A nanobody against a Hyphomicrobiales aspartyl-tRNA synthetase

The binder covers a stretch of exposed strand on a target identified as aspartyl-tRNA synthetase from Hyphomicrobiales, together with neighbouring loops bearing hydrophobic and charged side chains. All structures here are modelled, so every effect on binding is a prediction and none is a measurement.

Target sequence: MAGALWIGNVTGLPVPRFVSVKSKPANVRVGPGVRYPLQWTFVRRFVPVEVTAEFGQWRRVRDWDGSEGWILGAFLSGRRTALVAPWQHGKTAPLRSRAASAARVVAQLQDKVLVSVEGCDGRWCEVRVKGKDGFVRQTQLWGVYPGEKI

Starting nanobody sequence: QVQLQESGGGLVQAGGSLRLSCAASEHLSPDYVLGWFRQAPGKEREFVAAITGWDDDTYYADSVKGRFTISRDNAKRTQYLQMSSLKPEDTAVYYCAAQSPFGVYYSPRGWKYWGQGTQVTVSS

Predicted complex (target, then binder):
């Protein structure tokens, strides 16, 4: 999907792309309009989502477990965040002092921990979480593309 | 390992009240969204109520709004569903559930952890 990049006619931004949900609560609907039924409501700010389509003020988003729906674009932010390995229930991923496999482990991050993405070099992302900074492999994050530089 | 166990179901006359309880194992994070679904015979499991872990914000299906109240006691790792003004159409197996802290999903598909269910029967 990342290799088949489209430019959104409404925003001029890539589709697909990762963004985050800046509003709480933020309703997600079956279709691009207030008349469509709710599918879910985001209840935490800055949850990462992937924009997969644009229609007027509406964006189709996909969450980490593959659910899709339509949200108002005004509820989204370009601020990048990620979830730690949400597919690995009950597991942890190491937060390291440098962008290297041999680097000291500063903390173990539980699955589904929400992190701010400060930058990525294509293999490692620098993240911030609860007053800690460190590096996590990009393959351990949902909210960044493989090889993506940020 | 997260485990959920309901209690408090039973037989009640229309207009009556029941309080359901759901105990969670110590492995459930207190910031998880907690909720209730119900399933009447021959019908799909439907959303009833949810409570968020951070703000204790509550969400209700339209069919129960004003009659049911969801609450939680984090010290006891227990959530409650206070049901009042019960109607025969509230007859169902009630399931407690838990989901990650990110959203309230209005279909069962979005919920990760489930109890085994407790029967509520409302007679006319």
């Amino acid at each position: 999907m990342a290799g088949a990049l489209w430019i959104g006619n409404v925003t001029g931004l890539p589709v697909p792309r990762f963004v985050s949900v800046k509003s709480k609560p933020a309703n997600v609907r079956v279709g691009p309009g207030v008349r469509y039924p709710l599918q879910w409501t985001f209840v935490r700010r800055f949850v990462p989502v992937e924009v997969t389509a644009e229609f007027g003020q509406w964006r189709r988003v996909r969450d980490w477990d593959g659910s899709e729906g339509w949200i108002l674009g005004a509820f989204l932010s370009g601020r990048r965040t990620a979830l730690v390995a949400p597919w690995q229930h009950g597991k942890t991923a190491p937060l390291r002092s440098r962008a290297a496999s041999a680097a000291r482990v500063v903390a173990q991050l539980q699955d589904k921990v929400l992190v701010s993405v400060e930058g990525c070099d294509g293999r490692w992302c620098e993240v911030r979480v609860k007053g800690k900074d460190g590096f996590v492999r990009q393959t351990q994050l949902w909210g960044v593309y493989p090889g993506e530089k940020i | 390992q997260v485990q959920l166990q309901e209690s408090g179901g039973g037989l009640v006359q229309a207009g009556g009240s029941l309080r359901l309880s759901c105990a969670a194992s110590e492995h459930l994070s207190p910031d998880y969204v907690l909720g209730w679904f119900r399933q009447a015979p021959g019908k799909e499991r439907e959303f009833v109520a949810a409570i968020t872990g951070w703000d204790d914000d509550t969400y209700y299906a339209d069919s129960v709004k004003g009659r049911f109240t969801i609450s939680r006691d984090n010290a006891k790792r227990t959530q409650y569903l206070q049901m009042s003004s019960l109607k025969p159409e509230d007859t169902a197996v009630y399931y407690c559930a838990a989901q990650s802290p990110f959203g309230v999903y209005y279909s069962p598909r979005g919920w990760k952890y489930w109890g085994q269910g407790t029967q509520v029967t409302v007679s006319s």

Numbering is sequential along each chain and follows no antibody scheme. The binder's CDR3 loop makes backbone hydrogen bonds from Phe102, Val104 and Tyr106 to the target's Val43, Thr41 and Gln39, respectively. In CDR2, Thr52 and Tyr59 rest against target Val43, and Asp55 forms a salt bridge with target Lys24. Every change is made to the binder, starting from the best design so far.

At first pass, changing serine 100 to aspartate and tyrosine 106 to glutamine is predicted to hurt binding greatly. Asp100 settles against target Lys112. Gln106 keeps the backbone bond but loses the tyrosine's packing on target Trp40 and Thr41 and its hydrogen bond to Thr41, the likelier cost.

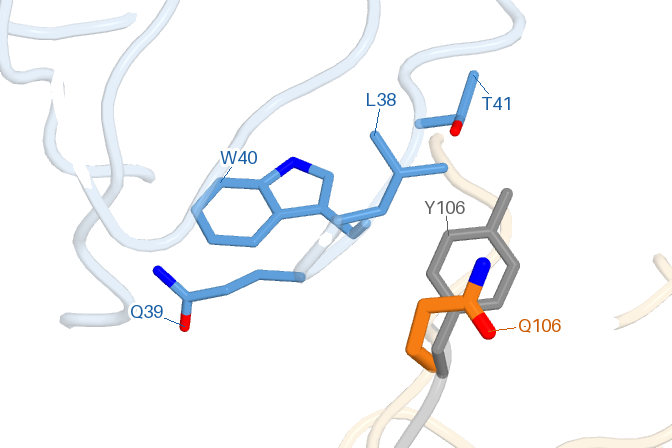
Tyrosine 106 to glutamine near target Leu38 to Thr41, with the old side chain gray, the new one orange and the target's residues blue. Only one of the repeated predictions is pictured each time, with dashes for its possible hydrogen bonds; some don't hold up in repeat predictions, and the text doesn't count them.

With serine 100 to lysine and lysine 112 to glutamate, predicted binding worsens. Lys100 hydrogen-bonds to the backbone of target Asp111. Glu112 still lies against target His89, but brings a negative charge close to Asp111, and repulsion may outweigh the new bond.

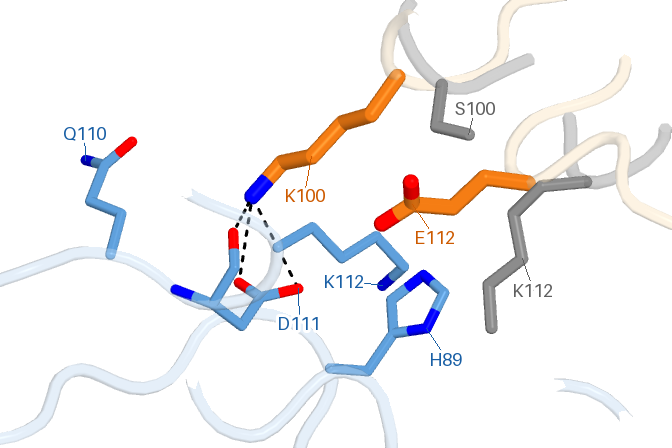
Serine 100 to lysine and lysine 112 to glutamate near target His89, Asp111 and Lys112.

For the variant carrying threonine 52 to tyrosine and tyrosine 106 to tryptophan, association is predicted to be strongly disfavored. The model cannot place this binder reliably. Both changes enlarge residues that already touch the target, so crowding is plausible but unconfirmed.

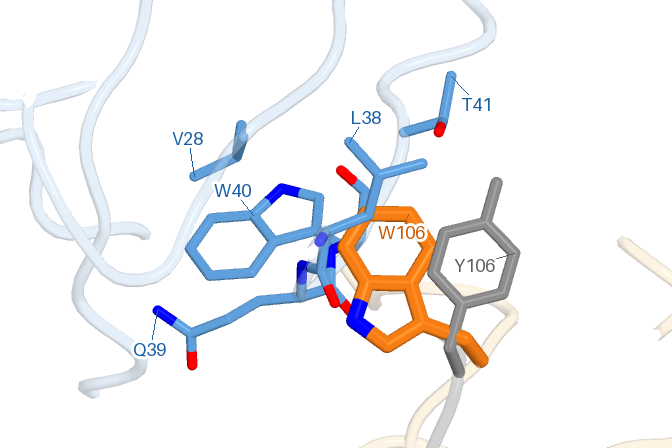
Tyrosine 106 to tryptophan, laid onto the earlier design's pose near target Val28 and Leu38 to Thr41.

The binder with aspartate 55 to glutamate and tyrosine 59 to isoleucine is expected to bind less avidly than the best design so far. Glu55 preserves the salt bridge to target Lys24, whereas Ile59 apparently falls short of target Val43, which the ring reached.

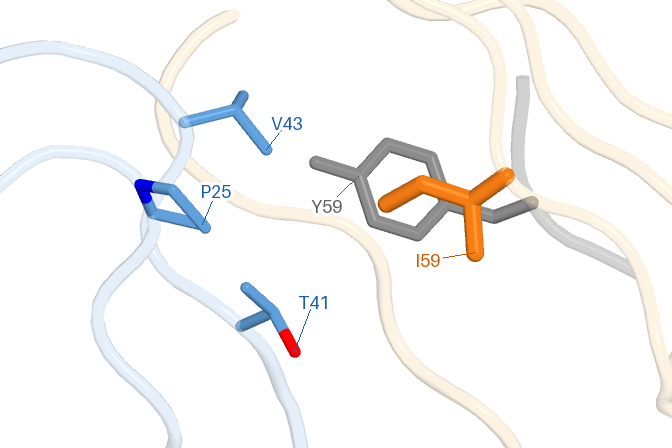
Tyrosine 59 to isoleucine near target Pro25, Thr41 and Val43.

Changing aspartate 31 to glutamate and glycine 103 to arginine appears, in the model, to help binding. Neither residue at CDR1 position 31 holds a steady contact here. The glycine only grazed the target, but Arg103 lies against its Trp40 and Phe42 and forms salt bridges with its Asp63 and Asp65. A long, positively charged side chain suits this aromatic and acidic patch and probably explains the gain, although binder Tyr105 loses its bond to Asp63. Both changes are carried forward.

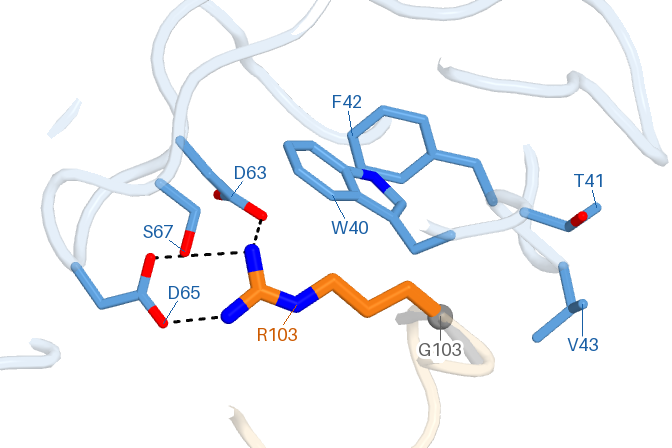
Glycine 103 to arginine near target Trp40, Phe42, Asp63 and Asp65.

With aspartate 57 to glutamine and valine 104 to threonine, computed binding worsens sharply. Position 57 gives up a negative charge and a faint contact with target Lys24, while Thr104 retains the backbone bond to target Thr41. These small differences do not explain so large a loss.

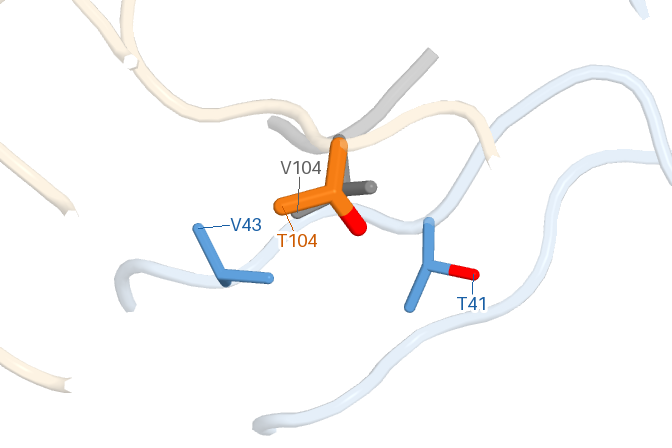
Valine 104 to threonine near target Thr41 and Val43.

For the variant carrying arginine 103 to histidine and tyrosine 106 to tryptophan, modelled association is disfavored. Trp106 keeps most of the tyrosine's contacts. His103 still packs on target Trp40 and Phe42, but a hydrogen bond to Asp63 replaces the salt bridges, suggesting that this site needs arginine's charge and reach.

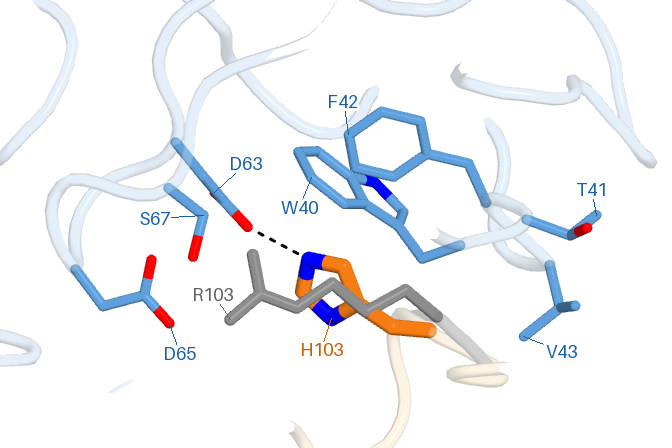
Arginine 103 to histidine near target Trp40, Phe42, Asp63 and Asp65.

The binder with tryptophan 54 to glutamate and tyrosine 105 to serine is expected to bind more avidly than the best design so far. Trp54 had no steady contact, and Glu54 brushes target Lys24, perhaps with some charge attraction. Ser105 gives up the tyrosine's packing on target Trp40 and its bond to Ser67, while binder Tyr106 regains packing on target Gln39. The contacts do not settle which change helps, and both are carried forward.

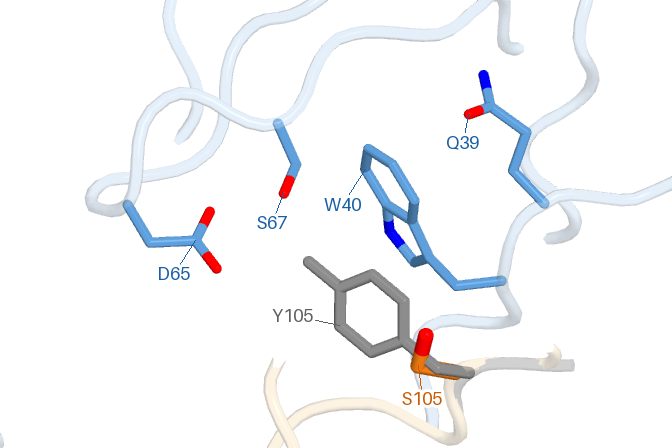
Tyrosine 105 to serine near target Gln39, Trp40 and Ser67.

On a first reading of the model, valine 104 to phenylalanine with arginine 109 to lysine hurts binding. Phe104 keeps its backbone bond and adds packing on target Thr41 and Val43. Lys109, however, loses the arginine's hydrogen bond to target Ser67, which may matter more.

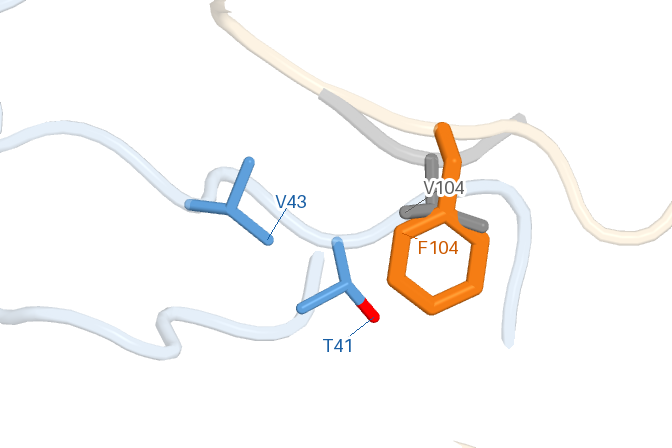
Valine 104 to phenylalanine near target Thr41 and Val43.

With aspartate 55 to glutamate and tyrosine 106 to aspartate, predicted binding worsens greatly. The salt bridge to target Lys24 survives, but Asp106 has no lasting contact and the binder shifts position. A short, charged side chain seems a poor substitute for a ring spread across the strand.

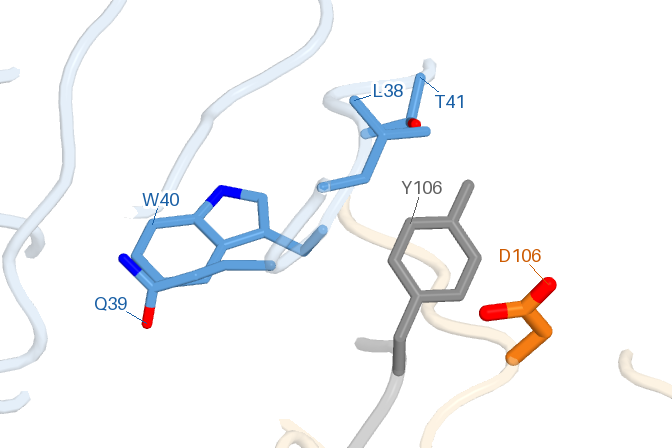
Tyrosine 106 to aspartate near target Leu38 to Thr41.

For the variant carrying valine 104 to arginine and serine 105 to arginine, computed association is strongly disfavored. No dependable binding position emerges. Long cations directly after binder Arg103 may crowd or repel one another and disturb the backbone pairing.

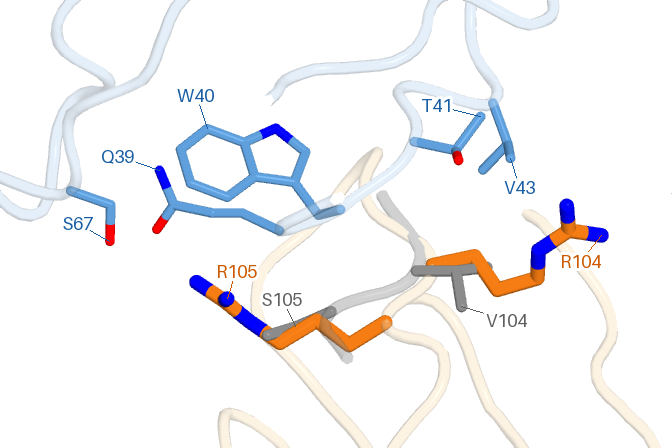
Valine 104 and serine 105, each to arginine, near target Gln39 to Thr41, Val43 and Ser67.

The binder with phenylalanine 102 to tyrosine and serine 105 to lysine is expected to bind about as avidly as the best design so far. Tyr102 stays against target Arg44, Val47 and Leu83 and adds hydrogen bonds to the target backbone at Lys112 and Leu114. Lys105 packs on target Trp40 and bonds to Ser67, but binder Arg103 loses its own bond to Ser67, as does binder Lys112 to target His89. Gains and losses may cancel, and neither change is kept.

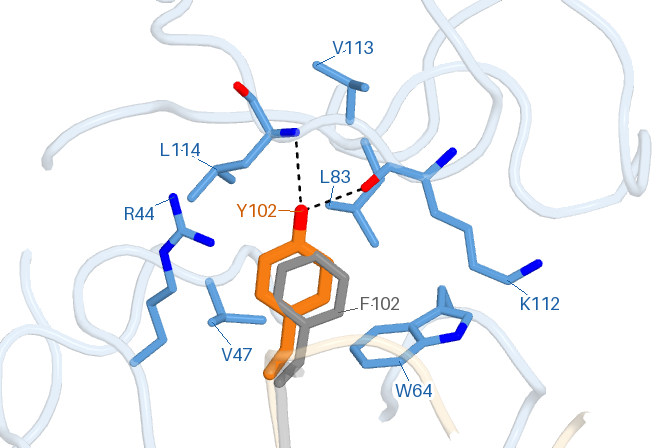
Phenylalanine 102 to tyrosine near target Arg44, Val47, Leu83, Lys112 and Leu114.

Changing valine 33 to isoleucine and tyrosine 106 to methionine appears, in the model, to hurt binding greatly. Ile33, like the valine, only skims target Val43. Met106 holds the backbone bond but loses target Trp40 and Thr41, suggesting that hydrophobicity alone cannot replace the ring.

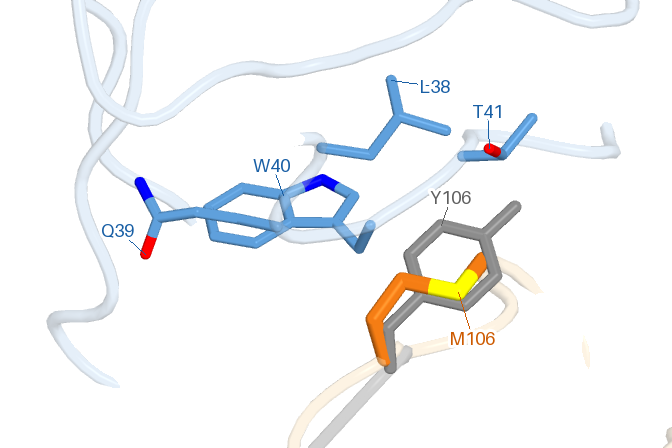
Tyrosine 106 to methionine near target Leu38 to Thr41.

With glutamate 54 to phenylalanine and tyrosine 106 to asparagine, modelled binding worsens steeply. Phe54 leaves target Lys24 to pack on Arg44. Asn106 keeps only a glancing contact with target Leu38 and loses even the backbone bond, which probably dominates the result.

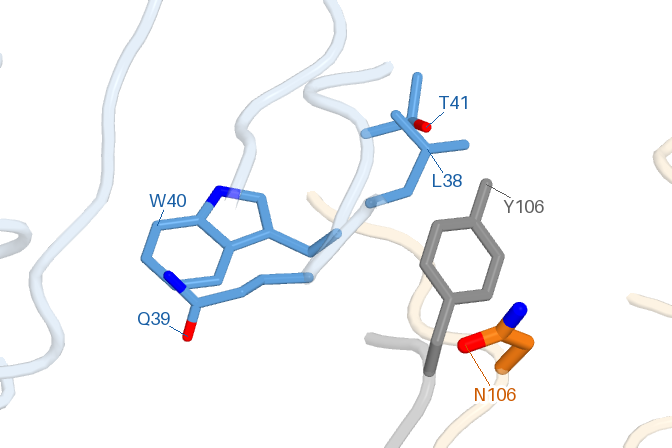
Tyrosine 106 to asparagine near target Leu38 to Thr41.

For the variant carrying aspartate 55 to phenylalanine and tyrosine 106 to phenylalanine, predicted association is disfavored. Phe55 forfeits the salt bridge to target Lys24. Phe106 retains the ring's packing but, lacking a hydroxyl, loses the hydrogen bond to target Thr41. Either loss could be responsible.

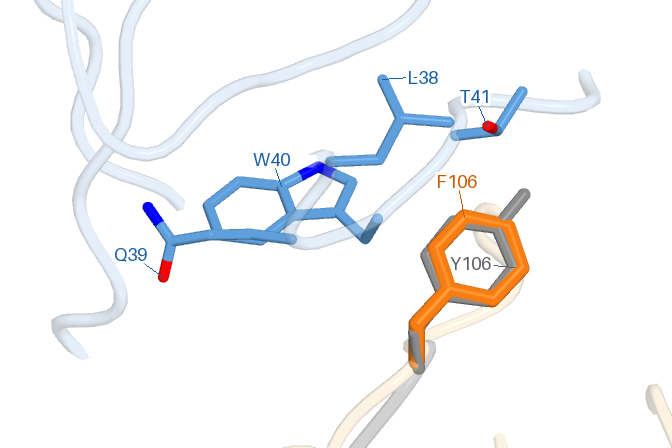
Tyrosine 106 to phenylalanine near target Leu38 to Thr41.

The binder with tyrosine 106 to leucine and serine 107 to phenylalanine is expected to bind less avidly than the best design so far. Phe107 packs on target Gln39, which the serine scarcely reached, but this apparently cannot make up for Leu106 losing target Trp40 and Thr41.

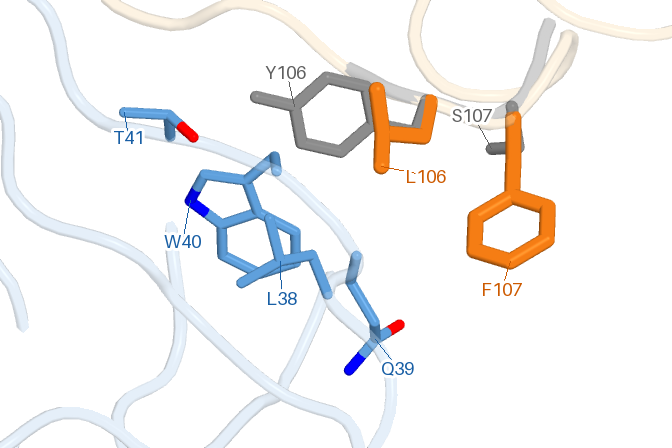
Tyrosine 106 to leucine and serine 107 to phenylalanine near target Leu38 to Thr41.

The best design overall carries aspartate 31 to glutamate, tryptophan 54 to glutamate, glycine 103 to arginine and tyrosine 105 to serine. It is predicted to bind better than the starting nanobody, with a confidently modelled interface in which Glu31 also forms a salt bridge with target Arg44.

Final sequence: QVQLQESGGGLVQAGGSLRLSCAASEHLSPEYVLGWFRQAPGKEREFVAAITGEDDDTYYADSVKGRFTISRDNAKRTQYLQMSSLKPEDTAVYYCAAQSPFRVSYSPRGWKYWGQGTQVTVSS

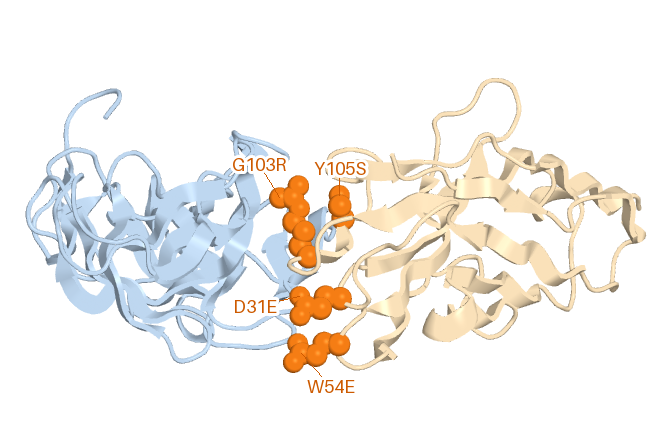
The final complex, with the target pale blue, the binder pale orange and the side chains that differ from the start as orange spheres.

The predictions favor a CDR3 that keeps its backbone paired with target Gln39, Thr41 and Val43, although paired changes leave each preference an inference. Binder position 106 is best served by tyrosine, whose ring covers the strand and whose hydroxyl can reach Thr41; every variant replacing it fares worse. Position 103 favors arginine, meeting both the target's aromatic rings and its aspartates. Position 102 suits phenylalanine or perhaps tyrosine, 104 does best as valine, and 105 can be small.

Around this core, the models favor an acidic residue at binder position 55 facing target Lys24, Thr52 and Tyr59 against target Val43, and Arg109 reaching target Ser67. They argue against a negative charge at binder position 112 near target Asp111, a run of arginines from 103 to 105, and trading the tyrosine at 106 for added packing elsewhere.